# Antibody variants at the surface of a BadM/Rrf2 family transcriptional regulator

A helical glutamate stood out in the modelled binding site on this BadM/Rrf2 family transcriptional regulator from Pseudomonadota, because both chains of the starting antibody Fv met it. The heavy chain (HC) laid a proline against it, and the light chain (LC) paired it with an arginine. All structures and outcomes described here were computed rather than measured, and real binding may differ.

Target sequence: MQLSRFTDYTLRVLFYVATNDKRLVTLSEIAKCYDISVEHLRKVVHALSKAGHLATFRGKNGGIKLAKHPSEINIGEVIAEAEGRQPLINCGQQMCRLTGFCTLQSVLGEAQTAFMRVLDQYTLADMLESTDMRESLINDQAL

Starting design: VH: QVQLVQSGAEVKKPGASVKVSCKAFGYNFIWYPIHWVRQAPGQGLEWVGWINPGNGKTNYAQKFQGRVTMTRDTSISTAYMELSRLRSDDTAVYYCARRGTISSAHAIWGQGTMVTVSS VL: DIQMTQSPSSVSASVGDRVTIACRASESDSSFLNWYQQRPGKAPQLLIYAASELASGVPSRFSGSGSGTDFTLTINSLQPEDFATYYCQQSYDSRRTFGGGTKLEIK

Structure prediction before any mutation:
């Protein structure tokens, strides 16, 4: 089970911008850091700006910064916004049976809720306190 | 409908403690820090602190360090502020507030809880 | 913590007047400066966020401007319902601070 590419990029953008909190950062430097296309990052930054997590500034001295303090950015919220809340099983398919399918759908719904409940306990600030995570970001910047 | 509903007015004697509640409706309580702001009669707004309901972390104004405790109960979407060793100058209306969806500004406010400290 | 200095502490004006209220931050670029209106006996209400953005439902006669350490709230064509106290607030730091307030009295 994997998070989508869009969600992965969303988290990487937030970590980069939050780590460089004393200046505006550019799409180009983020793209270079992670070897991600500028087109994909533009979509990610747009979505994060609409959600109020990033502020963007135009012009030659422009760039991107956080719109909220990292302690006010909930990880569960970010992932839910990026992934959507689709059920694990769709009743519109041939897997839908009377009693057996309803039980399975209920159990998988509980698992999905538990997964999100863990993520809801963390903020961006909590992630930035991890020395291991910061070292991983530095290593990923080798490109 | 997004709203914050606070507990009723309290009268306390100096040296006592007070615990004010703030119940959240209409949104995911876990995702939004709850800020507490107080206002003494005829005075301005004074920030007391915040609590993150997701992990229970808090941040308090220096003036209240050691006297304020903020907690929450996520099962009933309720935040609490407890102020101990009350003095007469703690008489105030206490508000809880939440940020807007797209900003850090306090877009949603509770109705306020009057706390009176008198001998 | 960031200190917020608001001036004037009170102002009297007539309906139709233009009123400006100043707010100064003690440090840092506070592009996350907010303005609140508080009517007597009511909780504060958000007017302006991020220095210049109108909150939902706020009339266009209200505007905010400024950057760095100096910010202004302007009310064009003052109305009777604008009688209230106005507060600035910085939200750049998670530890919020408010200005001392400006009481607007309508003649």
């Amino acid at each position: 089970m994997q998070l989508s590419r869009f969600t992965d990029y969303t988290l990487r953008v937030l970590f980069y911008v939050a780590t460089n909190d004393k200046r505006l950062v550019t799409l180009s430097e983020i793209a270079k850091c992670y070897d991600i296309s500028v087109e994909h990052l533009r979509k990610v930054v747009h979505a994060l700006s609409k959600a109020g997590h990033l502020a963007t500034f135009r012009g030659k001295n422009g760039g991107i910064k956080l719109a909220k303090h990292p302690s006010e950015i909930n990880i569960g919220e970010v992932i839910a916004e990026a992934e959507g809340r689709q059920p694990l099983i769709n009743c519109g398919q041939q897997m839908c049976r009377l009693t057996g399918f309803c039980t399975l759908q209920s159990v998988l719904g509980e698992a999905q809720t538990a997964f999100m409940r863990v993520l809801d306990q963390y903020t961006l600030a909590d992630m930035l306190e991890s020395t291991d995570m910061r070292e991983s970001l530095i290593n990923d910047q080798a490109l | 409908q997004v709203q914050l509903v606070q507990s009723g007015a309290e009268v306390k004697k100096p040296g006592a403690s007070v615990k004010v509640s703030c119940k959240a409706f209409g949104y995911n309580f876990i995702w939004y820090p709850i800020h507490w702001v107080r206002q003494a009669p005829g005075q301005g707004l004074e920030w007391v602190g915040w609590i993150n309901p997701g992990n229970g972390k808090t941040n308090y104004a220096q003036k209240f360090q050691g006297r304020v405790t903020m907690t929450r109960d996520t099962s009933i979407s309720t935040a609490y502020m407890e102020l101990s060793r009350l003095r007469s100058d703690d008489t105030a209306v206490y508000y809880c507030a939440r940020r807007g969806t797209i900003s850090s500004a306090h877009a949603i406010w509770g109705q306020g809880t009057m706390v009176t400290v008198s001998s | 913590d960031i200190q917020m200095t608001q001036s004037p502490s009170s102002v009297s004006a007539s309906v139709g007047d233009r009123v400006t209220i100043a707010c100064r931050a003690s440090e840092s670029d506070s592009s996350f400066l907010n303005w609140y209106q508080q009517r007597p006996g009511k909780a504060p209400q958000l007017l302006i966020y991020a220095a210049s953005e109108l909150a939902s439902g706020v009339p266009s006669r209200f505007s905010g401007s400024g950057s760095g350490t100096d910010f202004t709230l302007t009310i064009n064509s003052l109305q009777p319902e604008d009688f209230a106290t106005y507060y600035c607030q910085q939200s750049y730091d998670s530890r919020r601070t408010f200005g001392g307030g400006t009481k607007l009295e309508i003649k």

Residues are numbered sequentially along each chain, without an antibody numbering scheme. In the starting model, that glutamate, target E72, contacted HC P33 and LC R96. HC W31 lay across target N74, G76, E77 and A80, while HC I30 rested against target D120. HC K57 formed salt bridges with target D126 and E129, and HC R99 did so with target E77. LC F32 packed against target K65 and A67. Each round made one mutation in the best design so far and was compared with that design.

## CDR-H1 and CDR-H2 beside target S71 and E72

Round 1 tested HC P33Y, which ranked far lower than the starting design. The proline had packed against target E72, whereas the tyrosine variant could not be placed on the target with confidence. Proline is compact and restricts the backbone, so a large aromatic replacement may have crowded E72, changed the shape of CDR-H1, or both. P33 was retained.

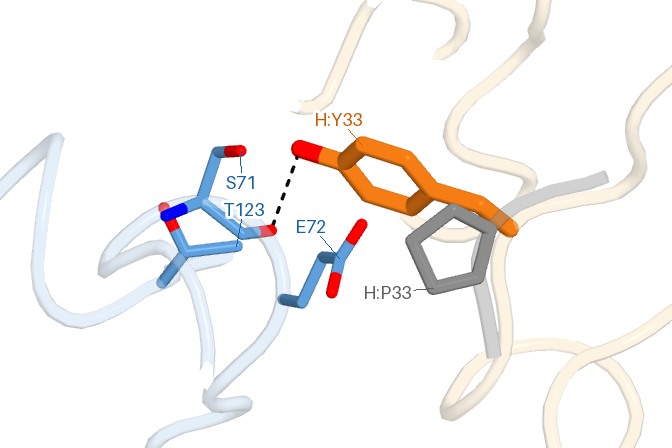
HC P33Y is shown with target S71, E72 and T123, with the old side chain in gray, the new one in orange and target residues in blue. Only one of the repeated predictions is pictured each time, with dashes for its possible hydrogen bonds; the text goes by what most predictions agree on, which may be fewer bonds.

In round 2, HC N52D produced a large predicted loss. The asparagine in CDR-H2 had only grazed target S71 and T123, and the aspartate variant had no reliable binding pose. The two side chains are nearly the same size, which pointed to charge as the likely cause. A carboxylate may be poorly tolerated on a target face that already carries E72, D120 and D126. The mutation was dropped.

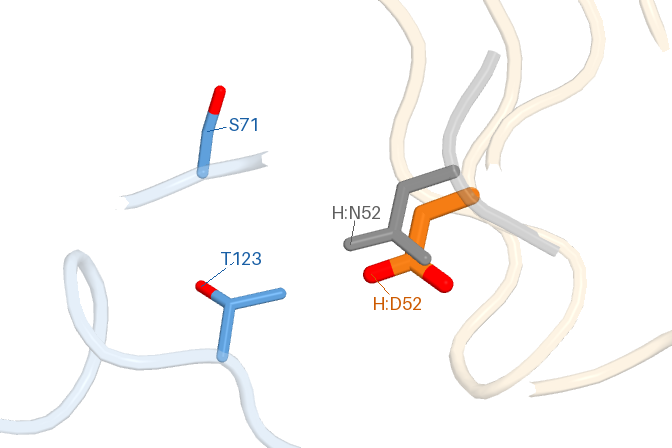
HC N52D is shown beside target S71 and T123.

Round 3 tried HC N52I, and the ranking was essentially unchanged. Isoleucine packed against target T123, where asparagine had made only marginal contact. Elsewhere, HC R99 gained a salt bridge to target E72 and a hydrogen bond to its backbone. These additions looked favorable, and the contacts did not explain why they brought no benefit. The starting design remained the best design so far.

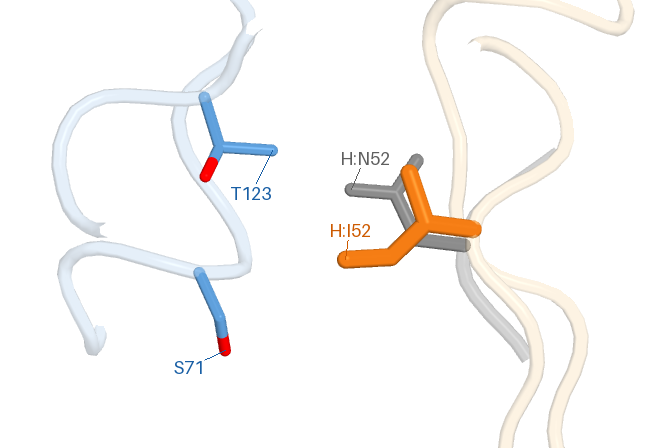
HC N52I is shown beside target S71 and T123.

HC N52S, in round 4, outperformed the starting design in silico. Serine itself only brushed target T123 and no longer reached S71. HC R99 again gained the salt bridge and backbone hydrogen bond with target E72, and this time also packed against it. Because the isoleucine variant shared those polar contacts, they could not by themselves account for the gain. One reading of all three substitutions was that a small, neutral residue let the neighboring loops settle around E72 without adding bulk or negative charge. N52S was carried forward.

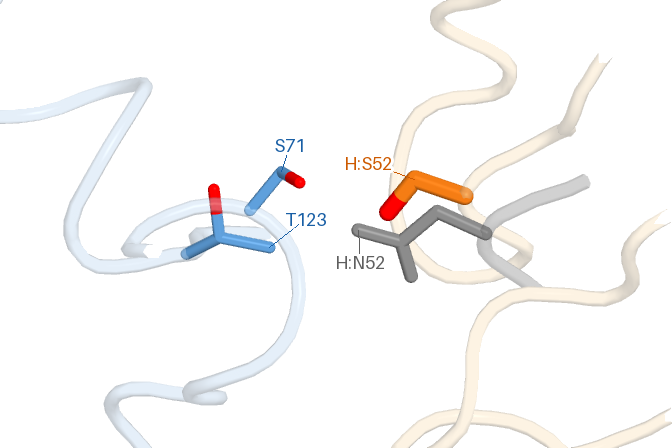
HC N52S is shown beside target S71 and T123.

## CDR-H3 beside target K68

Round 5 introduced HC S103G, which ranked about level with the best design so far. Serine had lightly touched target K68, and glycine made similarly faint contact with target G52, A67 and K68. The serine hydroxyl therefore appeared to contribute little. S103 stayed in place.

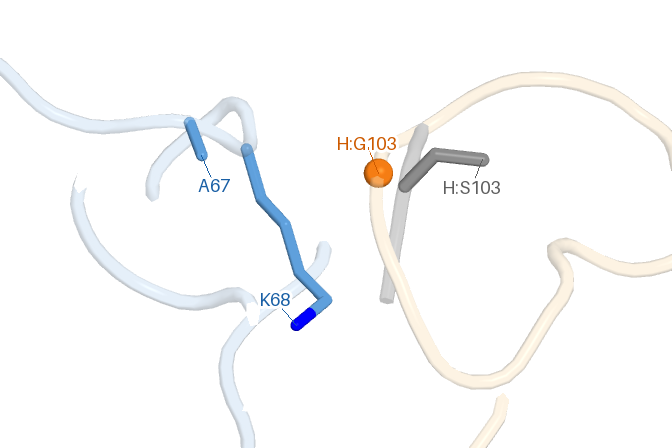
HC S103G is shown with target A67 and K68.

With HC S103D in round 6, predicted affinity was far lower. The slight contact between serine and target K68 gave way to a complex that could not be modelled with confidence. An aspartate near a lysine might be expected to form a salt bridge, but opposite charges help only when their geometry repays the cost of shedding water. Since glycine had been tolerated, the position may have lacked room for a larger, charged group. The mutation was not kept.

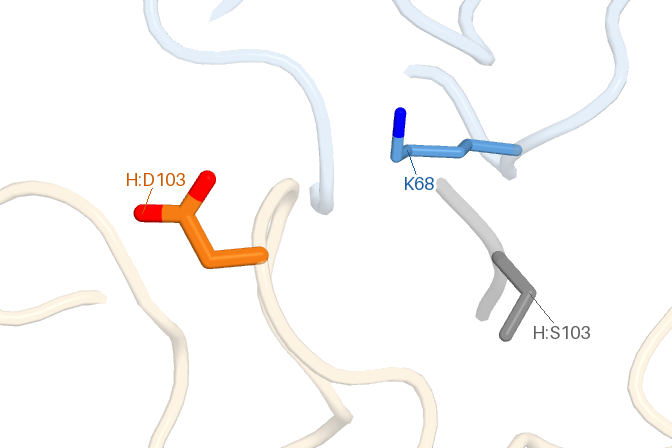
HC S103D is shown near target K68, with the variant laid onto the earlier design's pose.

## CDR-H1 between target N74 and D120

Round 7 tested HC W31S, which underperformed in silico by a wide margin. Tryptophan had covered target N74, G76, E77 and A80 and formed a hydrogen bond with target D120. With serine, no dependable pose emerged. Glycine and alanine leave a shallow surface on a helix that suits a broad, flat ring, and serine probably could neither cover that surface nor reach D120. W31 was retained.

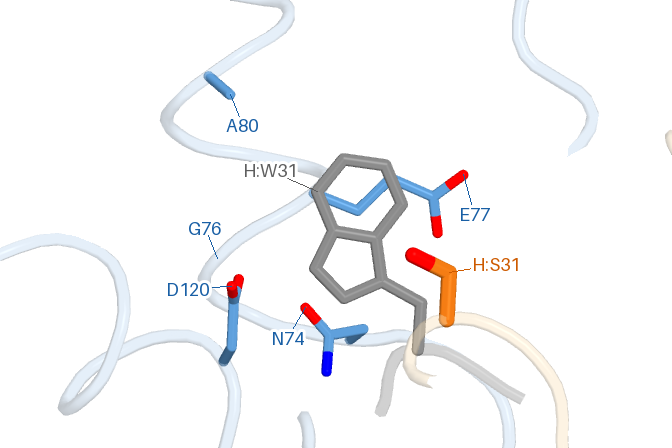
HC W31S is shown with target N74, G76, E77, A80 and D120.

In round 8, HC I30L produced a large predicted gain. Isoleucine had packed against target D120. Leucine kept that contact, reached target R117 and formed a hydrogen bond from its own backbone to target N74. In the same loop, HC N28 gained a hydrogen bond to target D120, and HC W31 added packing against that residue.

Leucine and isoleucine have the same atoms, but leucine branches one carbon farther from the backbone. That difference in shape may have allowed CDR-H1 as a whole to sit more closely on the target. I30L joined N52S in the best design so far.

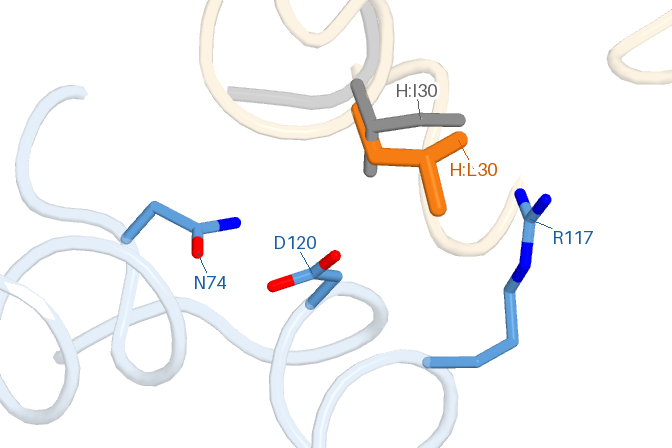
HC I30L is shown with target N74, R117 and D120.

## CDR-L1 on the target strands

LC D29E, in round 9, left predicted affinity about the same. Aspartate had made glancing contact with target K65, while the longer glutamate found no consistent partner. HC K57 gained packing against target D126 elsewhere in the interface. Extending the acidic side chain thus seemed to offer no better route to the lysine, and D29 was kept.

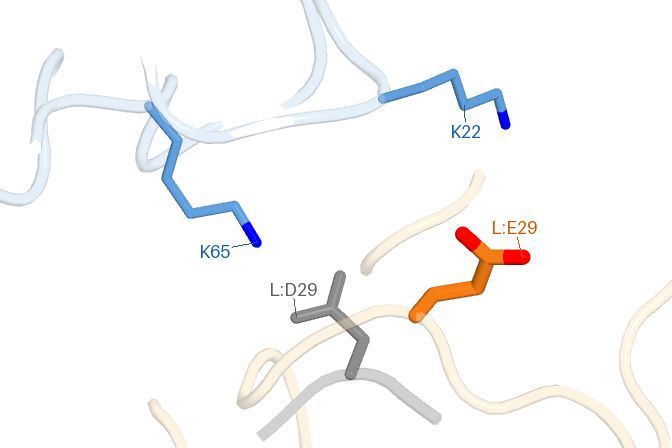
LC D29E is shown with target K22 and K65.

Round 10 introduced LC S31V, which ranked higher than the best design so far. Serine had formed a hydrogen bond with target K65. Valine gave this up and packed against target A55, F57 and K65 on the strands and A67 in the adjoining loop. In CDR-H3, the backbone of HC T101 gained a hydrogen bond to target K68, while HC I102 lost its packing against target A51.

The alanines, the phenylalanine ring and the hydrocarbon stem of the lysine offered a nonpolar patch. Covering it with valine was plausibly worth more than a surface hydrogen bond that had to compete with water. S31V was carried forward.

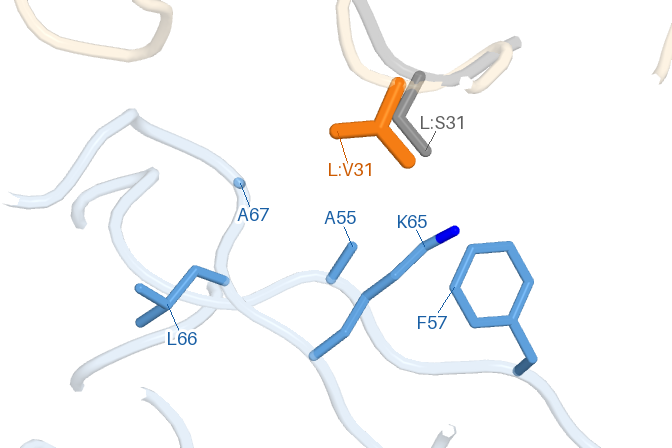
LC S31V is shown with target A55, F57, K65, L66 and A67.

## CDR-H3 between target K50 and K68

In round 11, HC I102R gave neither a clear predicted gain nor a loss. Isoleucine by then only skimmed target K50, A51, G52 and K68. Arginine formed a hydrogen bond to the backbone of K50, but any benefit may have been offset by placing a flexible, positive side chain near the target lysines. The mutation was not adopted.

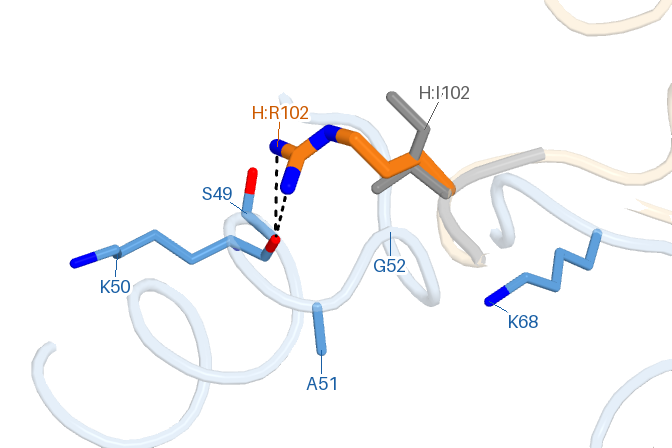
HC I102R is shown with target S49, K50, A51, G52 and K68.

Round 12 tested HC I102E, and the ranking again hardly moved. Glutamate replaced the loose contacts of isoleucine with equally loose ones to target G52, A67 and K68, without forming a salt bridge. Nonpolar, positive and negative side chains had all performed alike, suggesting that this position lay at a solvent-exposed edge of the interface. I102 remained.

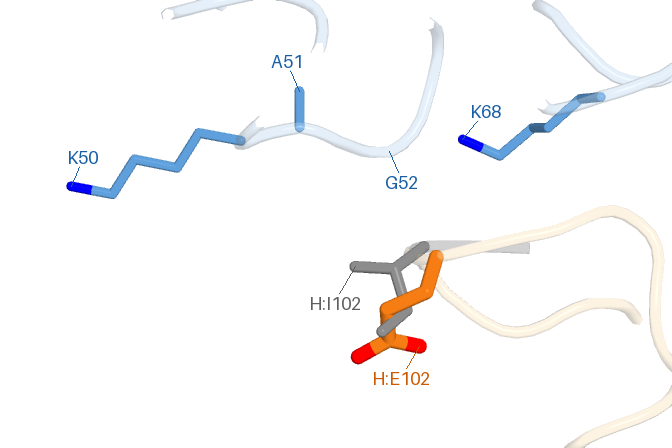
HC I102E is shown with target K50, A51, G52 and K68.

HC S103R, in round 13, ranked far lower. Serine had sat just within reach of target K68, and the arginine variant yielded no trustworthy pose. Repulsion from the lysine could have contributed, but it would not explain the similar result with aspartate. A simpler inference was that the position accommodated small, neutral residues and excluded larger ones of either charge. S103 was retained.

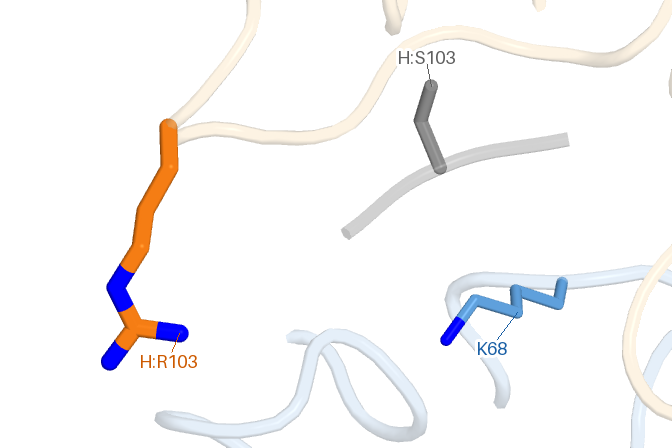
HC S103R is shown near target K68, with the variant laid onto the earlier design's pose.

## CDR-H2 and CDR-H1 around target D120

With HC G54R in round 14, predicted affinity was much lower. Glycine had made slight contact with target D120 and Q121, and the placement of the arginine variant was uncertain. Although the acidic surroundings might seem to suit a positive charge, glycine permits tight turns and close approaches that other residues do not. Arginine may have distorted CDR-H2 or collided with the target helix. G54 was kept.

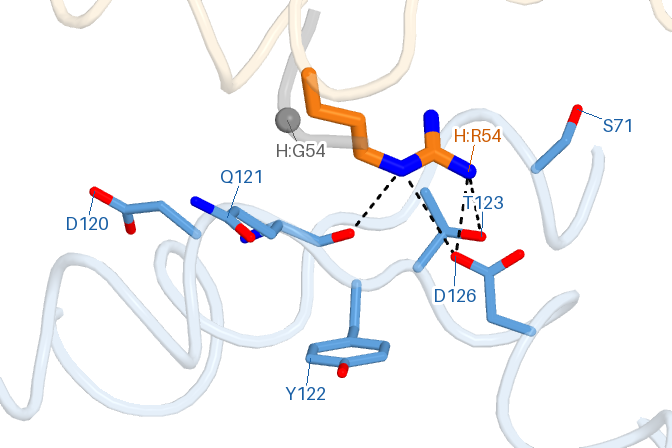
HC G54R is shown with target S71, D120, Q121, Y122, T123 and D126.

Round 15 applied HC W31S to the design that now included HC I30L and LC S31V, and the result was a predicted loss. Serine still packed against target N74, but the contacts with G76, E77, A80 and D120 disappeared, including the hydrogen bond to D120. The backbone hydrogen bonds from HC L30 to target N74 and from HC T101 to target K68 were also lost, although the HC I102 backbone gained one to K68.

The penalty was milder than in round 7, perhaps because the two intervening mutations together helped to hold the complex in place. Tryptophan was preferred in both backgrounds and was retained.

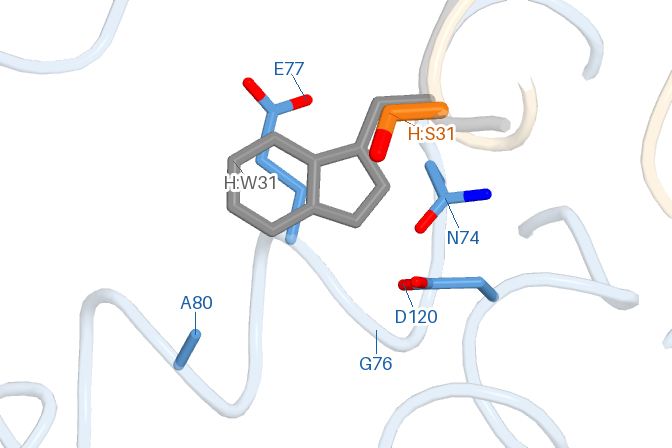
HC W31S is shown with target N74, G76, E77, A80 and D120.

## The whole interface

The best design overall came from round 10 and carried HC I30L, HC N52S and LC S31V. It ranked far higher than the starting design, and its interface was predicted with confidence.

Final design: VH: QVQLVQSGAEVKKPGASVKVSCKAFGYNFLWYPIHWVRQAPGQGLEWVGWISPGNGKTNYAQKFQGRVTMTRDTSISTAYMELSRLRSDDTAVYYCARRGTISSAHAIWGQGTMVTVSS VL: DIQMTQSPSSVSASVGDRVTIACRASESDSVFLNWYQQRPGKAPQLLIYAASELASGVPSRFSGSGSGTDFTLTINSLQPEDFATYYCQQSYDSRRTFGGGTKLEIK

In this model, target E72 was surrounded by HC P33, a hydrogen bond from HC H35, and salt bridges from HC R99 and LC R96. HC N55 formed hydrogen bonds with target D126 and the backbone of Q121, and HC S104 with the backbone of target H69. LC D29 formed a salt bridge with target K65, while LC F32 lay against target A67 and K68. The contact between HC L30 and target R117 seen in round 8 did not persist.

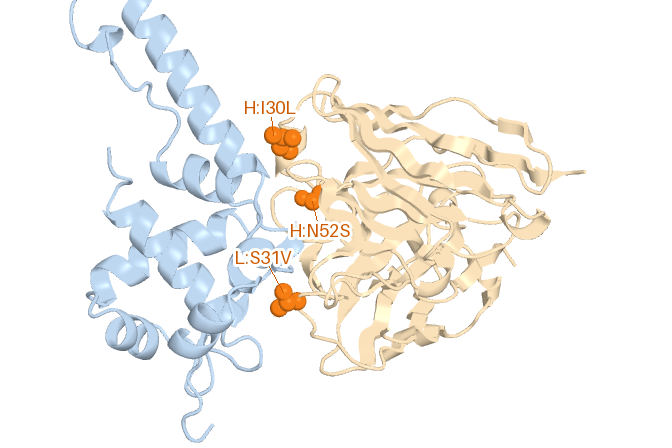
The final complex is shown with the target in pale blue, the binder in pale orange and the side chains that differ from the start as orange spheres.

## What the target wanted from a binder

The predictions favored a broad aromatic side chain at HC 31, where tryptophan covered target N74, G76, E77 and A80 and bonded to D120. Beside it, they preferred leucine to isoleucine at HC 30. They also favored a small nonpolar residue, valine, at LC 31 over the target patch around A55 and F57, and a small neutral one, serine, at HC 52. Positive side chains at HC 57, HC 99 and LC 96 met the acidic target residues E72, E77, D126 and E129, although these positions were never varied and their importance was inferred from contacts alone.

The predictions disfavored shrinking HC W31 to serine, replacing HC P33 or G54 with a bulky residue, placing an acid at HC 52, and placing a larger residue of either charge at HC 103. The substitutions at HC 102 and LC 29 made little difference. Sparse contact was therefore a poor guide to tolerance: HC 52, 54, 102 and 103 all touched the target only lightly, yet only HC 102 accepted a charged side chain without a large predicted loss.